Fitting a nanobody to a helical face of KdpE

The site on KdpE, the bacterial KDP operon transcriptional regulatory protein, posed a problem of mixed chemistry. Nonpolar side chains on neighboring helices lay among charged groups, beside a loop with exposed backbone. A binder had to cover this surface without taking water from polar atoms and leaving them unpartnered.

Target sequence: MSNDSKILIIEDEAPIRRFLDILTTGHGYQVKTVETAQEGLKQITTWNPHLLLLDLGLPDADGLDFTKELRLWTEIPIIVISARDKEADKVLALDAGANDYLTKPFGSEELLARIRVALRMNATMSAEDVIQYQFGDVILNVAMQTVTRFDESIKLTPKEYKILTLLAKNMGKVLTHKQILKEVWGGNYTEHAHYVRIHIAQLRHKIEASPAQPQYIITENGVGYRLINDD

Starting nanobody sequence: EVQLVESGGGLVQPGGSLRLSCAASDYDVSIGGTGWYRQAPGKGREFVAAIYGIGITTYADSVKGRFTISRDNSKNTVYLQMNSLRAEDTAVYYCAAFRKSRGLGFYWGQGTQVTVSS

Structure prediction before any mutation:
Amino acid sequence: MSNDSKILIIEDEAPIRRFLDILTTGHGYQVKTVETAQEGLKQITTWNPHLLLLDLGLPDADGLDFTKELRLWTEIPIIVISARDKEADKVLALDAGANDYLTKPFGSEELLARIRVALRMNATMSAEDVIQYQFGDVILNVAMQTVTRFDESIKLTPKEYKILTLLAKNMGKVLTHKQILKEVWGGNYTEHAHYVRIHIAQLRHKIEASPAQPQYIITENGVGYRLINDD
Amino acid sequence: EVQLVESGGGLVQPGGSLRLSCAASDYDVSIGGTGWYRQAPGKGREFVAAIYGIGITTYADSVKGRFTISRDNSKNTVYLQMNSLRAEDTAVYYCAAFRKSRGLGFYWGQGTQVTVSS
């Protein structure tokens, strides 16, 4: 399961909130917790989590109405966590748009299994919904098709942009010349590896502090390239 | 097609006020979530405020207490009242309407310039 997945926990009971935070963070997820529907909406719109763990007992909104509101504009997976264990309550939550329902008290293994299932479904749509990538001081905004470094705009050609986006989508993974050619230039360009080298050199001049000693776009000699974050 | 038209931007002195308007077409602001984002020169687009169908409002920490989002459902229009303006509030302000998607998506307006002169 991806350790890059972001989980937002909306729970006002401190012992449960702490348990959920420790459990999910301890299994490698990026986690934020909030206590109210208002803070939940703020985090959904600013942090863009991949999964919501939602307690229906919110202090500032009806949890079912909150779920219905979210489904008007997002399909982020929602696992409802509730002390209500009647079938009617579970049906109401699912009909409001929740993907799954977990009754308190719950086991760690059961929760983690439901999280994995929900995130697997979300992963099949991730490229469509990713709006930006960051590596060092460079920010690539896919939705706006912009690149900035140190808060200054950098103009890329269409090919440069496509290469950078492909590398960022595959952060840390080596992409071969053939793979880059296929994705950026199309089908039968496997004998045109020099096109990739030229555009990588152009990219480095635009985004690296020292193009001869690149920090982000790394050559794997004889193989291809990868994008890294200095972390 | 969804269209969002911003107005009300301009030049203002520090400490001054402006009221931005966003008139929506083919999008019901009484039901759908709408909000404001801003982009300063050379920077990314950042969240400012949003109002949701259930009546909850949210604000970025940098504007909380100074800005107020509201809506007029009869005019299908969302407003951003900006008070106590500062130089760092200078940006292009974009109206956003939440678009149904698997993640989080938006319809965007063209933007309106707000300039706070020091």

All structures and binding effects described here were computed, not measured. Residues are numbered sequentially along each chain, not by an antibody scheme.

At the start, the nanobody's CDR2 loop lay across the target helices bearing L41 and E69, while its CDR3 loop followed target R71 through I76. Each variant was made from the reference, meaning the best design so far, and was compared with it.

1. Following I31D in CDR1 and Y52Q in CDR2, the complex showed greatly impaired predicted binding. Binder Y52 had rested against target L41, T45 and W73, whereas binder I31 had only grazed target E69 and L72. The variant had no reliable pose. Losing the aromatic ring or bringing an acid near target E69 could have been responsible, but the paired swaps could not be separated.

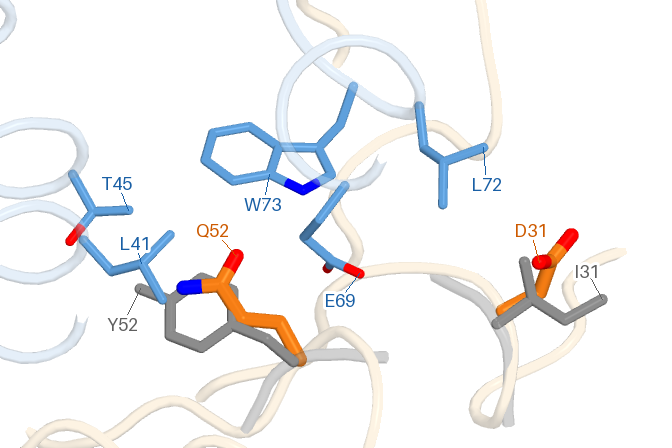
I31D and Y52Q, laid onto the earlier pose near target L41, T45, E69, L72 and W73, with old side chains gray, new ones orange and target residues blue. In every panel, a dashed line is a polar contact in that particular model; the text follows the consensus of the predictions, so the two can differ.

2. Binding with S101Q in CDR3 was predicted to hold about level. The serine's backbone had hydrogen-bonded to that of target E75, while the glutamine only brushed target W73, T74, E75 and D129. Backbone bonds from binder R102 to target I76 and from binder G103 to target T74 also vanished, suggesting some tolerance along this edge. The reference stayed unchanged.

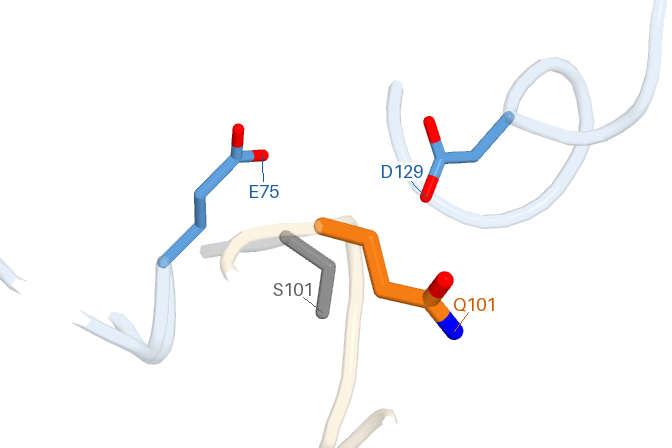
S101Q beside target E75 and D129, with the old binder laid onto the new pose.

3. Bearing the F98E swap in CDR3, the nanobody was predicted to bind far less strongly. The phenyl ring had lain against target T45 and W73, and the glutamate variant could not be placed with confidence. Burying a carboxylate without a countercharge is costly, which probably made it a poor match for this largely nonpolar patch.

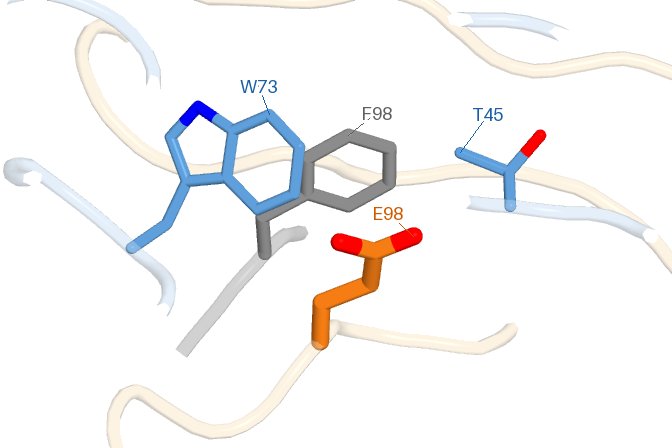
F98E beside target T45 and W73.

4. Introduced into the reference, G103S in CDR3 did not appreciably alter modelled binding. Serine kept the backbone hydrogen bond that glycine had made to target T74. A small side chain was apparently tolerated without adding anything useful, and the swap was not kept.

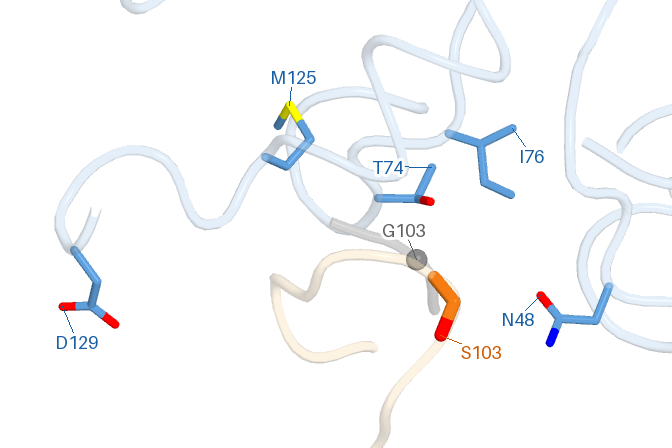
G103S among target N48, T74, I76, M125 and D129.

5. For R99N in CDR3, the computed verdict was strongly destabilizing for binding. The arginine had made only glancing contact with target W73, yet the variant had no dependable pose. The contacts did not explain so large a loss, although the arginine may have supported the loop's shape.

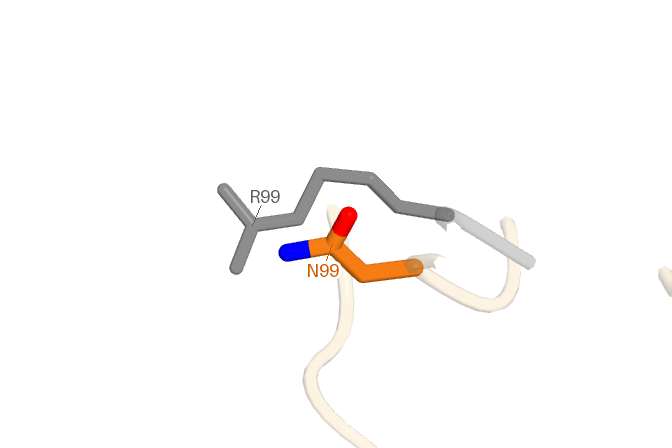
R99N, with no target residue close enough to be drawn.

6. Following K100R and S101N in CDR3, the complex showed impaired predicted binding. Binder K100 had hydrogen-bonded to the backbone of target R71 and leaned on W73 and E75, and binder S101 had paired with the target E75 backbone. Both replacements merely skimmed the target, and binder R102 lost its backbone bond to target I76. Variant 2 had shed some of the same bonds without penalty, so the cause remained uncertain.

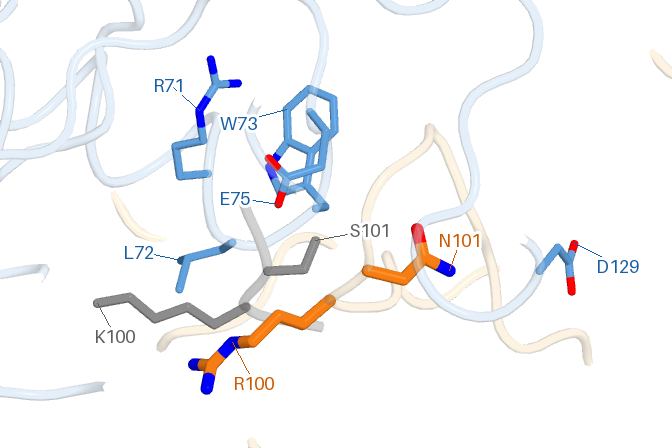
K100R and S101N near target R71, L72, W73, E75 and D129.

7. Binding with Y59W in CDR2 was predicted to improve. Tyrosine and tryptophan both hydrogen-bonded to target K42 through their backbone, so that contact did not account for the gain. The larger indole may have offered more surface toward nearby target Q38. This variant became the reference.

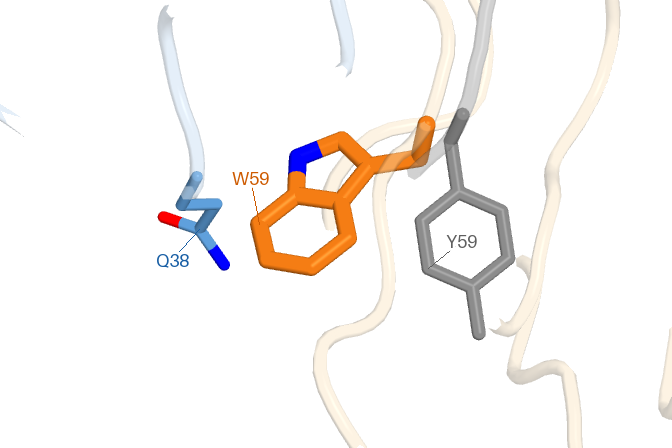
Y59W beside target Q38.

8. Bearing I54F in CDR2 and R102L in CDR3, the nanobody was expected to bind much less strongly. Binder I54 had nestled against target D65, F66 and E69, with a backbone bond to E69. Binder R102 had bonded to the backbones of target I76, N122 and M125 and lain along M125. No trustworthy pose emerged. The phenyl ring may have been too bulky, and leucine's side chain could not donate hydrogen bonds, but neither swap was tested alone.

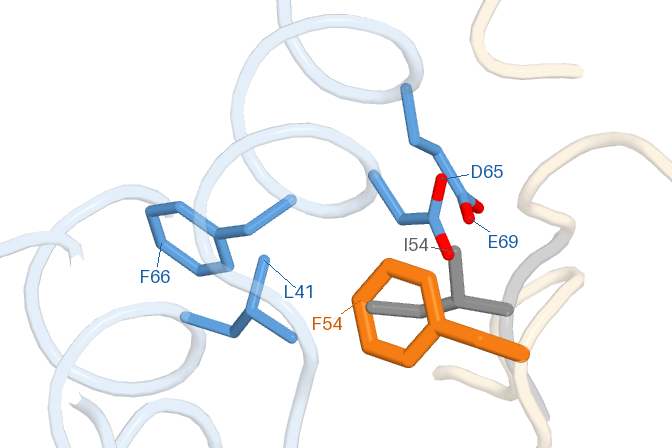
I54F among target L41, D65, F66 and E69.

9. Swapped into the reference, Y52R in CDR2 severely impaired predicted binding. The tyrosine had fitted among target L41, T45, E69 and W73, whereas the arginine variant had no credible placement. Although target E69 offered an opposite charge, a flexible cation apparently could not replace an aromatic ring on this surface.

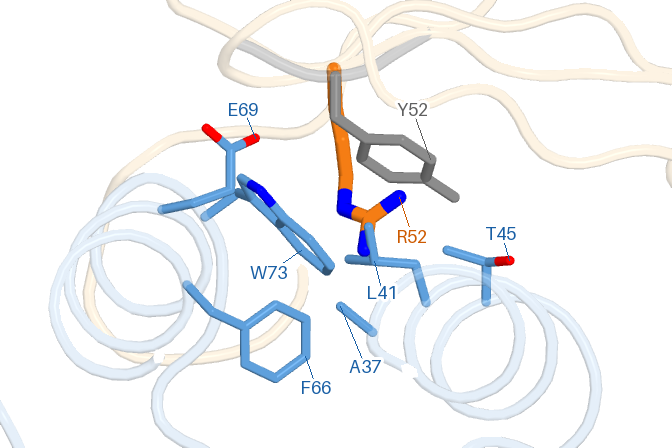
Y52R, laid onto the earlier pose near target A37, L41, T45, F66, E69 and W73.

10. For I31T in CDR1 with R102Y in CDR3, the predicted verdict was destabilizing. Threonine, like isoleucine, scarcely reached target E69 and L72. The tyrosine hydrogen-bonded to target N122 and contacted N122, M125 and S126, but lacked arginine's bonds to the backbones of target I76 and M125. That exchange may have been unfavorable, though an effect of I31T could not be excluded.

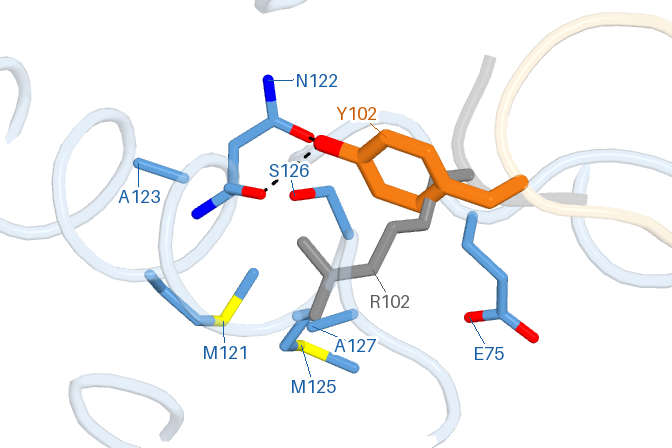
R102Y near target E75, N122, M125 and S126.

11. Following G53H in CDR2, the complex showed weaker computed binding. Histidine preserved the backbone bond to target E69 and added contact with target L72, but binder K100 lost a salt bridge to target E75. A ring in place of glycine may have strained the loop or nudged its neighbors, offsetting the added contact.

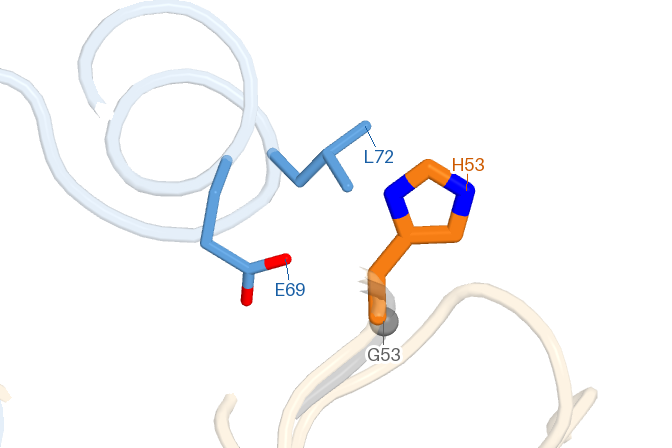
G53H beside target E69 and L72, with the old binder laid onto the new pose.

12. Binding with L104V in CDR3 improved in the prediction. Leucine had contacted target T45 and W73. Valine retained both, reached target I44 and N48, and formed a backbone hydrogen bond to N48. The shorter side chain probably let the loop settle closer to the target. This variant, carrying Y59W and L104V, became the reference.

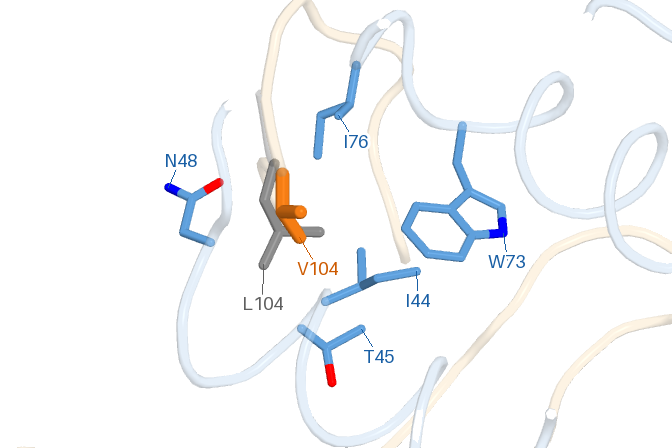
L104V among target I44, T45, N48, W73 and I76.

13. Bearing F98L in CDR3, the nanobody was predicted to bind less strongly. Phenylalanine had pressed against target T45 and W73, while leucine only brushed target L72 and W73. The pose shifted: binder G33 and Y52 gained contacts with target E69, but binder I31, F47 and I54 lost their packing against target L72, T46 and E69, respectively. In this version of the loop, leucine seemed to fill the space poorly, and the reference kept F98.

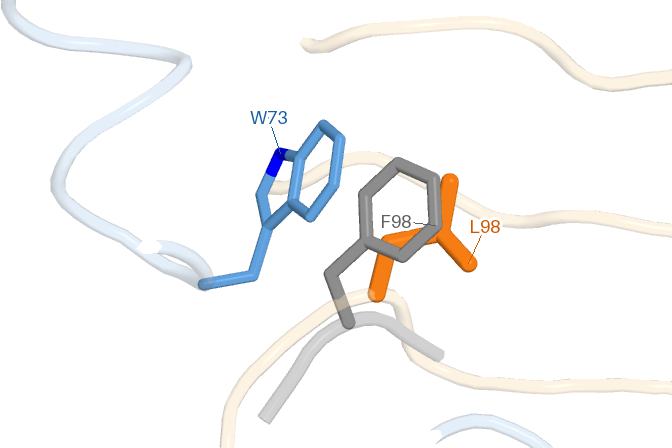
F98L beside target W73, with the old binder laid onto the new pose.

14. Swapped into the reference together, F98L and K100P in CDR3 boosted predicted binding. This time leucine sat against target T45 and W73, as phenylalanine had. Proline lightly touched target L72 and W73, giving up lysine's bond to the target R71 backbone and its salt bridge to E75. Binder R102 gained a backbone pairing with target E75, while binder I31 and V104 eased away from target L72 and W73, respectively. Comparison with variant 13 showed that proline helped when L98 was present, perhaps by restricting the loop to a shape that seated the leucine. Both swaps were carried forward.

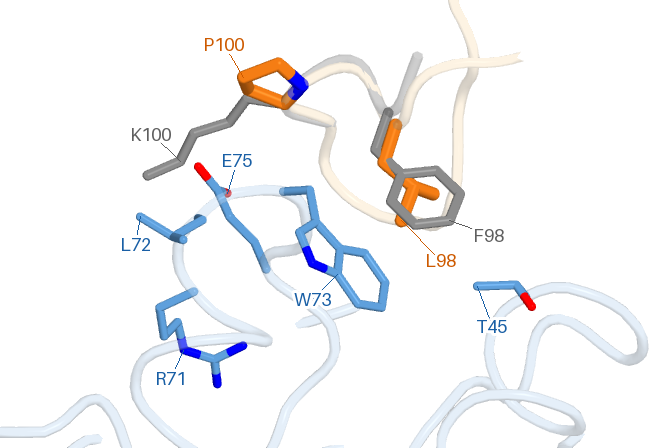
F98L and K100P near target T45, R71, L72, W73 and E75.

15. For Y52D in CDR2 with V104S in CDR3, the modelled verdict was strongly destabilizing. Binder Y52 had covered target L41, T45 and W73 and hydrogen-bonded to T45, while binder V104 had met target I44, T45 and N48. The variant could not be positioned reliably. Both swaps removed nonpolar surface, a likely cause that agreed with the other replacements of Y52, though their separate shares were unknown.

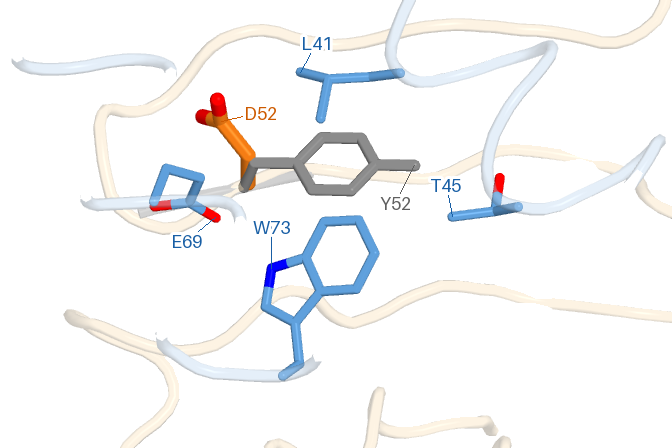
Y52D, laid onto the earlier pose near target L41, T45, E69 and W73.

The best design was variant 14, which carried Y59W, F98L, K100P and L104V. Its predicted binding was far better than that of the starting nanobody, and its interface was modelled with confidence.

Final sequence: EVQLVESGGGLVQPGGSLRLSCAASDYDVSIGGTGWYRQAPGKGREFVAAIYGIGITTWADSVKGRFTISRDNSKNTVYLQMNSLRAEDTAVYYCAALRPSRGVGFYWGQGTQVTVSS

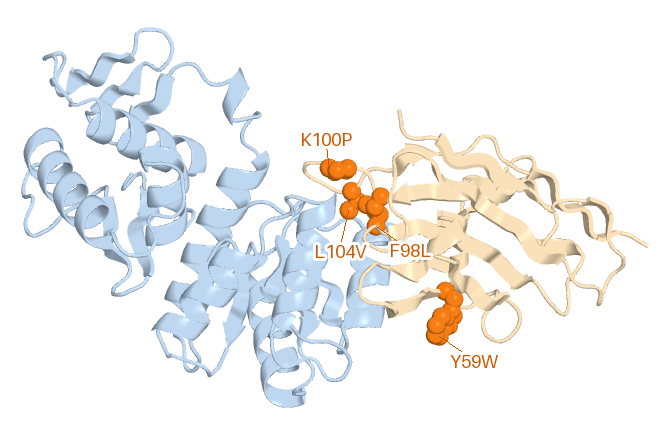
The final complex, with the target pale blue, the binder pale orange and the side chains that differ from the start shown as orange spheres.

Overall, the predictions favored nonpolar cover for target L41, T45 and W73 and their neighbors. On the binder, this meant an aromatic tyrosine at 52, a compact valine at 104 and a hydrophobic residue at 98, where leucine was favored only alongside proline at 100. They also favored tryptophan at binder position 59, glycine at 53 and arginine at 99, despite that arginine's slight contact.

Around this center, binder I54 and I56 lay against the helices, binder D61 formed a salt bridge with target K42, and the backbone of binder residues 101 to 103 hydrogen-bonded along target W73 to I76. Binder positions 101 and 103 each tolerated a neutral polar swap, whereas R102 was replaced only in paired swaps that fared worse. The predictions argued against charged or smaller polar residues at binder position 52, an acid at 98 and bulk at 53.